Reshaping a minibinder against a DUF3168 protein

A tryptophan on a beta strand is the landmark of this site on a DUF3168 domain-containing protein from Undibacterium. Around it lie leucines, a tyrosine, stretches of accessible backbone and a rim of charged residues. An 86-residue minibinder meets this surface with its second and third helices and the loop between them.

Target sequence: MLIEEALFTALNASPQLSALPIRPYVAGPNDAAPYIVWSEPVGKRSSSLQGDSGLANPRFQIDVYSPDVIQASQLRKAVRDAILDSPILGAVHLIEGGTYEPDTKLFRYWQDFSLWFYD

Starting binder sequence: MKKKNKKLSKKEKRKLIRKFKKKIYKFFEKLKPKMKSKKLLKDVLLIAIYSVKDFKEMVEQGNEDSDRSAKSIFKFMKYVIKKMNQ

Computed backbone of the complex, before any changes:
């Protein structure tokens, strides 16, 4: 199983998240908020530590978007619980932040997670 | 019971990081006899080193999930040793 598949599976197992769009990198044109977007930010950390060793420590960013700040905050916690309580080993919640996006009128919370993977 | 609402001082954060660093390297030394190859020993040592860096970032942000994250790291170290020794 790819680490990206494990990440999606962990998020989709949460009853608070499973009914919402969960998308890589960008929400689809027909996705209504609230929704979740995940990505692997460029330049923050290599997904491989030792060539062909199979050991990797990727860093993922999970964004929640909602027109309601209370809902956005609840979804932020649900994402964190979904990943940290999942079967994914070596998961560390690193940093988080939030902002309001006036063009879309959505509250956005992002959270970075360090994951370990051995293939 | 109300202490958990207190924001950690700089000194308290440094103490928490130092405690984790001691714990993870003590755990590494405990597992070292089970590491049957130099490659496995190097890989698990890298996990310990990078996990200290991650734990520092987590604590400096004031993240309250340090217990779950630490447990997850220790489980991964055990998993790698079990898998690589098979």
């Amino acid at each position: 199983m790819l680490i990206e598949e494990a990440l999606f599976t962990a998020l989709n197992a949460s009853p608070q998240l499973s009914a919402l769009p969960i998308r890589p990198y960008v929400a689809g044109p027909n996705d209504a908020a609230p929704y979740i977007v995940w990505s692997e930010p460029v330049g923050k950390r290599s997904s491989s530590l030792q060539g062909d060793s199979g050991l990797a420590n990727p860093r993922f960013q999970i964004d929640v978007y909602s027109p309601d700040v209370i809902q956005a905050s609840q979804l932020r916690k649900a994402v964190r619980d979904a990943i940290l309580d999942s079967p994914i080993l070596g998961a560390v919640h690193l940093i988080e932040g939030g902002t309001y996006e006036p063009d879309t009128k959505l509250f956005r919370y992002w959270q970075d997670f360090s994951l370990w993977f051995y293939d | 019971m109300k202490k958990k609402n207190k924001k950690l001082s700089k000194k308290e954060k440094r103490k928490l990081i130092r405690k984790f660093k001691k714990k993870i390297y003590k755990f590494f030394e405990k597992l070292k006899p089970k590491m049957k190859s130099k490659k496995l020993l190097k890989d698990v040592l890298l996990i310990a080193i990078y996990s200290v860096k991650d734990f520092k970032e987590m604590v400096e942000q004031g993240n309250e999930d340090s217990d779950r994250s630490a447990k997850s790291i220790f489980k991964f170290m055990k998993y790698v040793i079990k898998k690589m020794n098979q």

All structures and outcomes here are computed, and none has been measured. Each candidate carries one binder mutation and is compared with the baseline, the best design up to that point.

We begin with methionine 84 to arginine, on the binder's third helix, where the methionine rests against the target's Tyr118. Predicted affinity is essentially unchanged. The arginine keeps that packing and adds hydrogen bonds to Tyr118 and the target's Ser53 backbone, but such peripheral bonds probably gain little over bonds to water. The starting design remains the baseline.

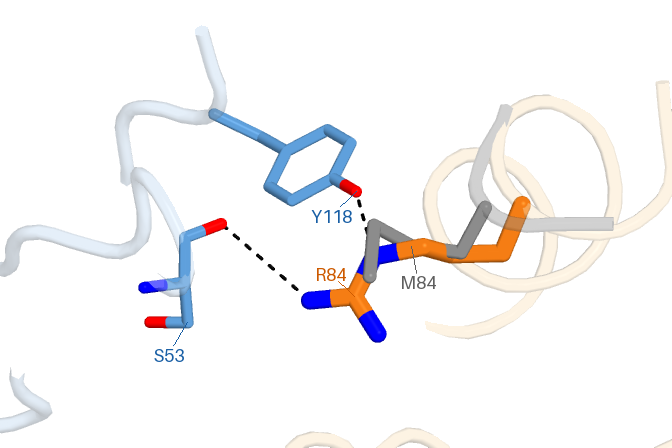
Methionine 84 to arginine beside Ser53 and Tyr118, with the old side chain in gray, the new one in orange and target residues in blue. Dashes in these pictures mark polar contacts in a single prediction; the text counts only contacts that most of the models share.

Tyrosine 50 to methionine replaces a ring on the second helix that lies against the target's Leu49 and Trp116. The mutation is predicted to be tolerated, without improving on the baseline. Methionine lets go of Leu49 but still reaches Trp116, which suggests that the ring is dispensable.

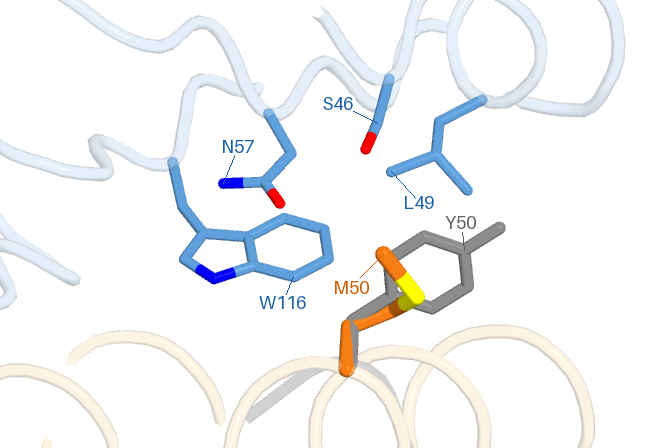
Tyrosine 50 to methionine, with the target's Ser46, Leu49, Asn57 and Trp116.

In the binder's connecting loop, aspartate 65 to arginine reverses a charge that pairs with the target's Arg80, on a residue that also touches its Leu84. This candidate is predicted to bind about as well as the baseline, which stays. That is surprising, since the salt bridge gives way to neighboring positive charges. The binder's Met58 gains packing on the target's Leu94, which may compensate.

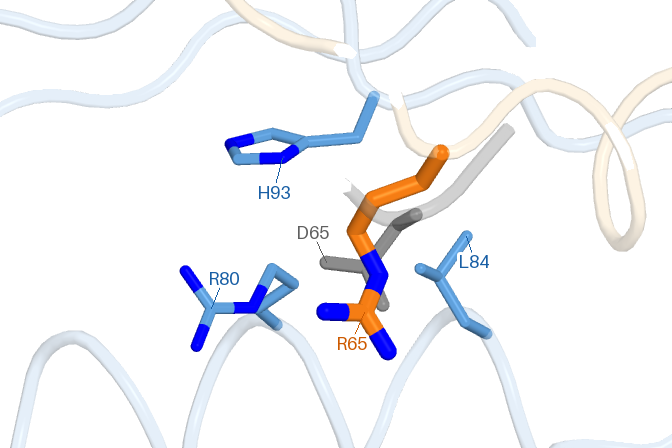
Aspartate 65 to arginine, with the target's Arg80, Leu84 and His93.

Serine 51 to glutamate enlarges a second-helix residue that only grazes the target's Trp116. Predicted affinity decreases sharply, and the serine stays. The glutamate presses against Trp116 and hydrogen-bonds to it, while the binder's Lys53 comes close to the like-charged Arg45 of the target. Most likely, squeezing a carboxylate into this hydrophobic spot costs far more than the bond returns.

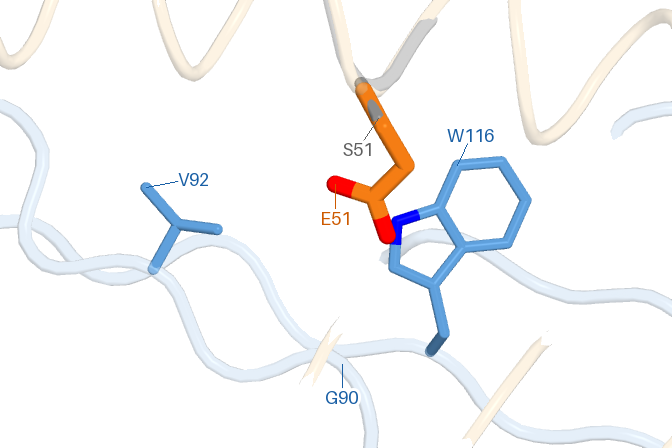
Serine 51 to glutamate, with the target's Gly90, Val92 and Trp116.

Glutamine 61 to asparagine shortens a side chain at the end of the second helix, where it packs against the target's Ile95. The candidate is predicted to bind more tightly and becomes the baseline. Asparagine keeps the Ile95 contact and gains a hydrogen bond to the target's Leu94 backbone, and the binder's Asp54 and Ile73 settle against the target's Val92 and Gly90. The shorter amide seems well placed to meet the strand, with less flexibility to give up.

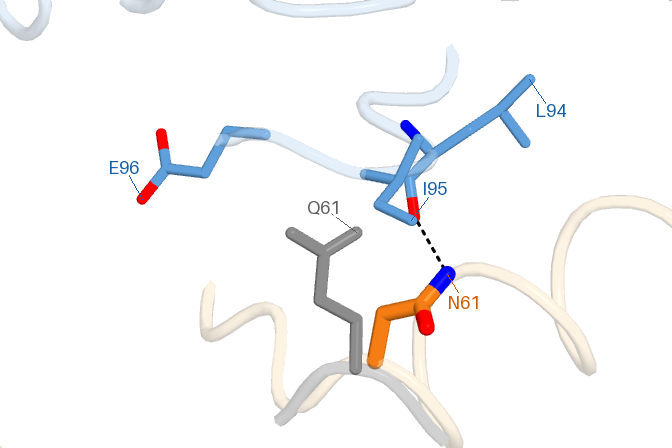
Glutamine 61 to asparagine, with the target's Leu94, Ile95 and Glu96.

Aspartate 65 to tyrosine puts an aromatic ring in place of the loop residue that pairs with the target's Arg80 and touches its Leu84. The result is computed to be unfavorable, so the aspartate stays. Tyrosine finds no stable partner, and the binder's Asn63 stops packing on the target's His93. Since arginine is tolerated here in the starting design, the lost salt bridge may not be the whole cause, and a disturbed loop could contribute.

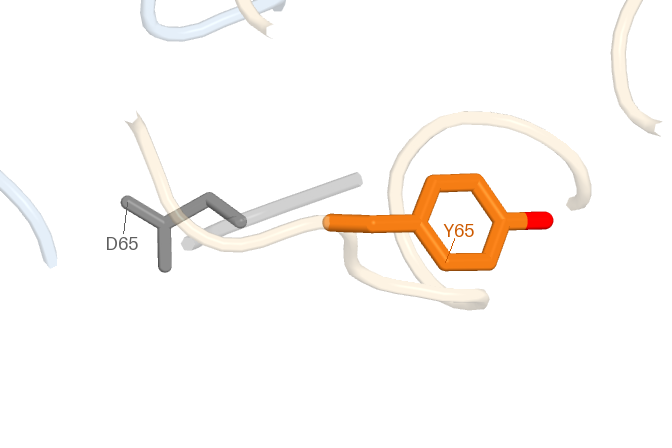
Aspartate 65 to tyrosine, with the old binder laid onto the new pose and no target residue near enough to draw.

On the third helix, lysine 75 to methionine takes the charge off a side chain lying against the target's Leu89. Predicted affinity holds steady, and so does the baseline. Methionine makes the same contact, presumably doing what the lysine's hydrocarbon stem already does.

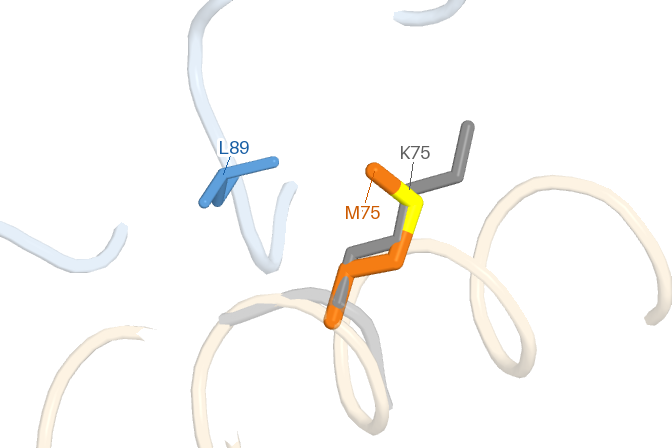
Lysine 75 to methionine, with the target's Leu89.

Glutamate 57 to leucine alters a second-helix residue that forms a salt bridge with the target's Arg59 and packs on its Leu94. This candidate is predicted to bind worse and is set aside. Leucine keeps the packing but cannot pair with the arginine, and the binder's Asn61 loses its hold on the Leu94 backbone. The carboxylate probably helps to anchor this end of the helix.

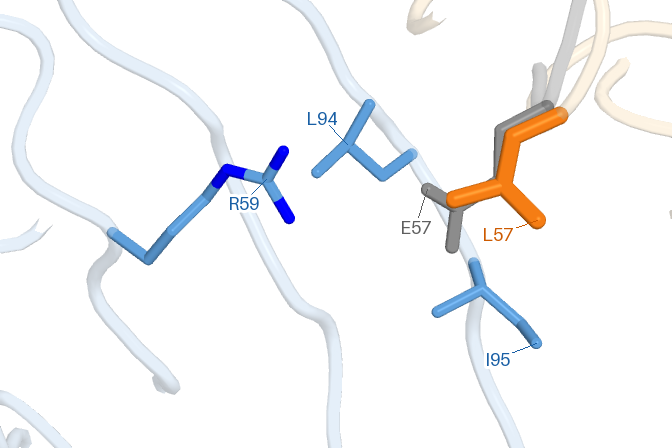
Glutamate 57 to leucine, with the target's Arg59, Leu94 and Ile95.

Phenylalanine 76 to isoleucine changes a third-helix residue nestled among the target's Leu55, Leu89, Trp116, Phe117 and Tyr118. The mutation is predicted to be damaging and is dropped. Isoleucine reaches only Leu89 and Trp116, and the binder's Ser72 loses its main-chain hydrogen bond with the target's Gly90. Although hydrophobic, the smaller, branched side chain apparently cannot fill the space that the ring occupies.

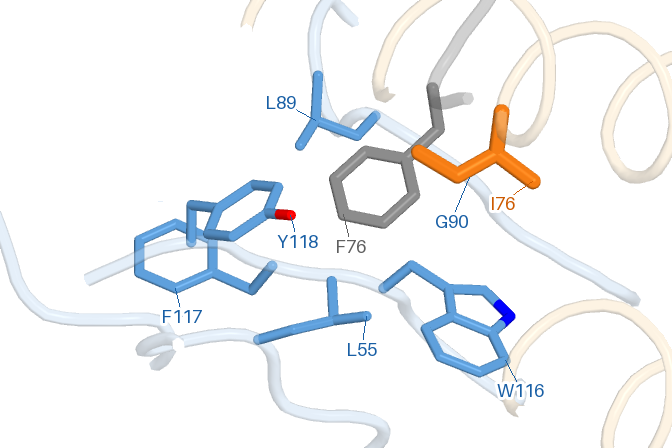
Phenylalanine 76 to isoleucine, with the target's Leu55, Leu89, Gly90, Trp116, Phe117 and Tyr118.

Earlier on that helix, serine 69 to phenylalanine replaces a small residue that hydrogen-bonds to the target's Ala91 backbone and touches its Val92. Predicted affinity decreases, leaving the baseline in place. The ring lies on Gly90 and Val92, but the hydrogen bond is gone, and the binder's Asp54 loses contact with the target's Val92, Leu94 and Ser114. The added bulk may wedge the neighboring helix away from the sheet.

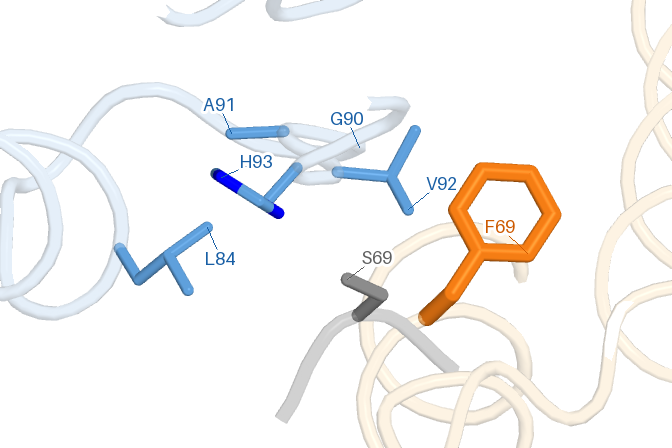
Serine 69 to phenylalanine, with the target's Leu84, Gly90, Ala91, Val92 and His93.

Asparagine 63 to histidine changes a loop residue that packs on the target's His93 and hydrogen-bonds to both its backbone and its side chain. The outcome is computed to be neutral, and the baseline is retained. The new histidine has no lasting contact with the target, so those bonds, however tidy, seem to contribute little overall.

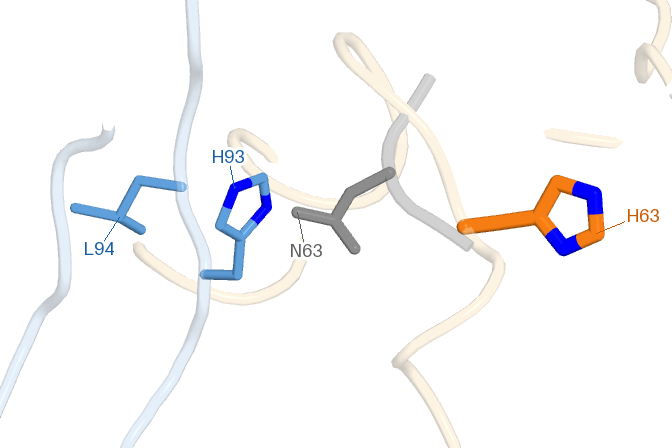
Asparagine 63 to histidine, with the target's His93 and Leu94.

Tyrosine 50 to glutamate puts an acid where the binder's ring meets the target's Leu49 and Trp116. It is predicted to be tolerated but brings no gain, and is not kept. Like methionine, glutamate touches Trp116 alone. Position 50 is probably open enough for the charge to stay in water, unlike position 51 next door.

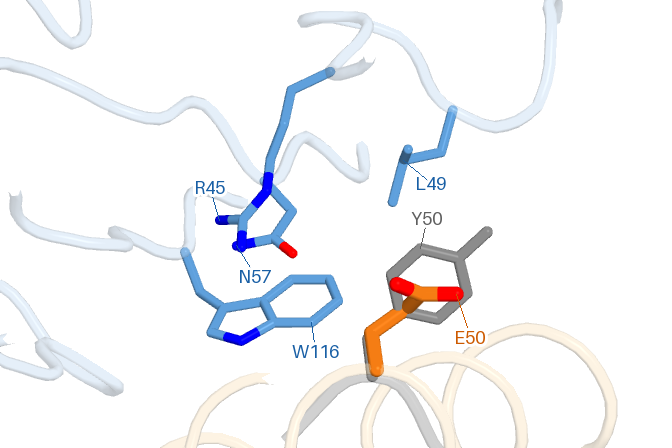
Tyrosine 50 to glutamate, with the target's Arg45, Leu49, Asn57 and Trp116.

Asparagine 61 to valine swaps out the amide that bonds to the target's Leu94 backbone and packs on its Ile95. The candidate is predicted to bind more weakly, so asparagine remains. Valine still touches Ile95 but has no polar group to offer, and although the binder's Asn63 takes over bonding to Leu94, its Asp54 and Met58 come off the target's Val92. Taken with the glutamine comparison, this suggests that both length and polarity matter here.

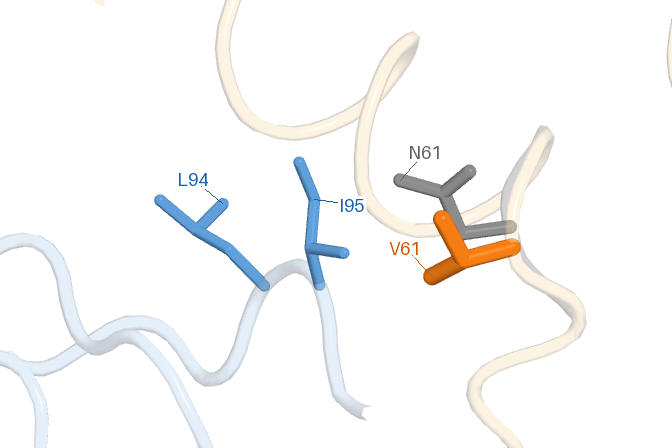
Asparagine 61 to valine, with the target's Leu94 and Ile95.

Tyrosine 50 to valine places a short, branched side chain at the binder's contact with the target's Leu49 and Trp116. This mutation is predicted to be advantageous and joins Asn61 in the baseline. Valine touches only Trp116, but the binder's Leu46 now meets Leu49 and its Phe55 reaches the target's Val92, while its Ser72 gives up hydrogen bonds to the target's Gly90. Methionine and glutamate also remove the ring without benefit, so valine's compactness may be what lets the helix sit closer.

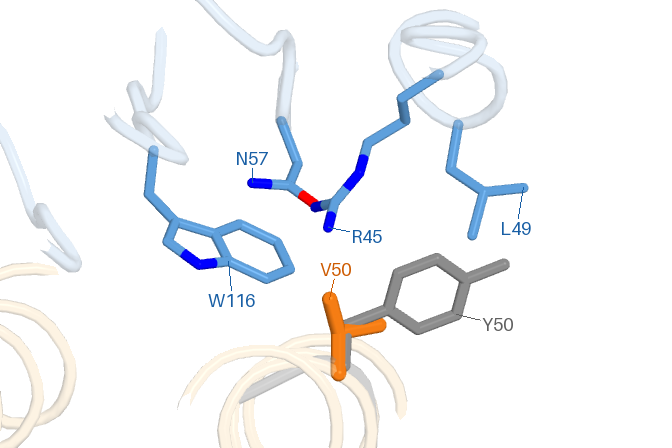
Tyrosine 50 to valine, with the target's Arg45, Leu49, Asn57 and Trp116.

Aspartate 65 to asparagine keeps the shape of the loop residue paired with the target's Arg80 but removes its charge. Predicted affinity decreases, and the baseline stands. Asparagine rests on the target's Leu84 with no salt bridge, and the binder's Phe55 leaves the target's Val92. The charge may matter more in the designs carrying Asn61 than at the start, though the contacts do not explain why arginine alone escapes a penalty.

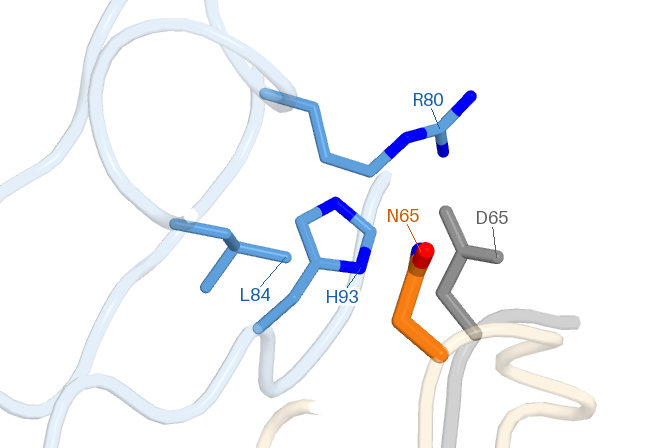
Aspartate 65 to asparagine, with the target's Arg80, Leu84 and His93.

Aspartate 43 to glutamate lengthens an acid on the second helix that lies against the target's Leu55. The candidate is predicted to bind neither better nor worse, and is not adopted. Glutamate keeps Leu55 and also reaches the target's Ser53, an edge contact that apparently adds little.

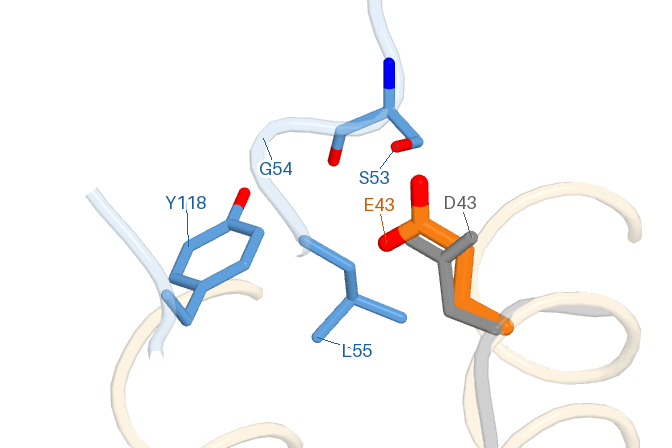
Aspartate 43 to glutamate, with the target's Ser53, Gly54, Leu55 and Tyr118.

Lysine 39 to leucine changes a second-helix residue that just brushes the target's Ser53 and Tyr118. The mutation is computed to be unfavorable, and lysine stays. Leucine packs on Ser53, but farther away the binder's Phe55, Ser69 and Lys75 lose contacts with the target's Val92, His93 and Asp85, respectively. A hydrophobic group at this polar edge may shift the whole binder, though the local contact offers no clear explanation.

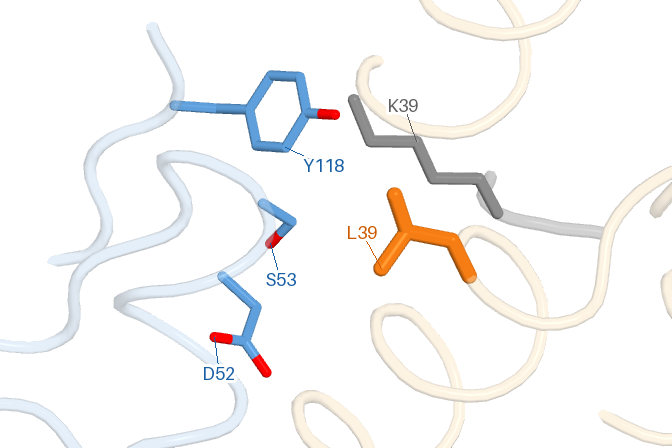
Lysine 39 to leucine, with the target's Asp52, Ser53 and Tyr118.

The best design overall therefore carries glutamine 61 to asparagine and tyrosine 50 to valine. It is predicted to bind much more tightly than the starting design, and its interface is modelled with confidence.

Final binder sequence: MKKKNKKLSKKEKRKLIRKFKKKIYKFFEKLKPKMKSKKLLKDVLLIAIVSVKDFKEMVENGNEDSDRSAKSIFKFMKYVIKKMNQ

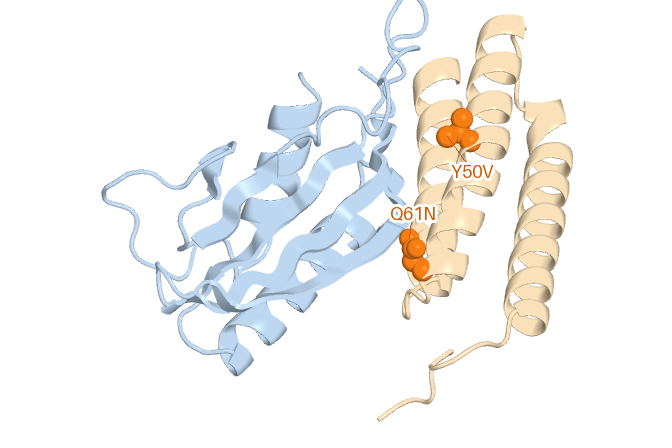
The final complex, with the target in pale blue, the binder in pale orange and the side chains that differ from the start as orange spheres.

The predictions favor a binder that fits closely around the target's Trp116, with a large aromatic ring at binder position 76, a compact hydrophobic residue at 50 and a small serine at 51. Along the target strand from Gly90 to Ile95, they favor short polar side chains that can bond to backbone, namely the binder's Asn61 and Ser69. At the rim they favor the binder's Glu57 opposite Arg59 and, less consistently, its Asp65 opposite Arg80. The binder's Asp54 with the target's Arg45, and its Arg68 with the target's Asp81 and Asp85, complete the modelled charge pattern, though neither is tested by mutation.

Binder positions 43, 63, 75 and 84 each accept the substitution tried. The changes to avoid, on these predictions, are a long acid at 51, bulk at 69, a smaller side chain at 76, and hydrophobic replacements at 39, 57, 61 or 65. On this surface, an added contact seems to help only when the rest of the binder can stay well seated.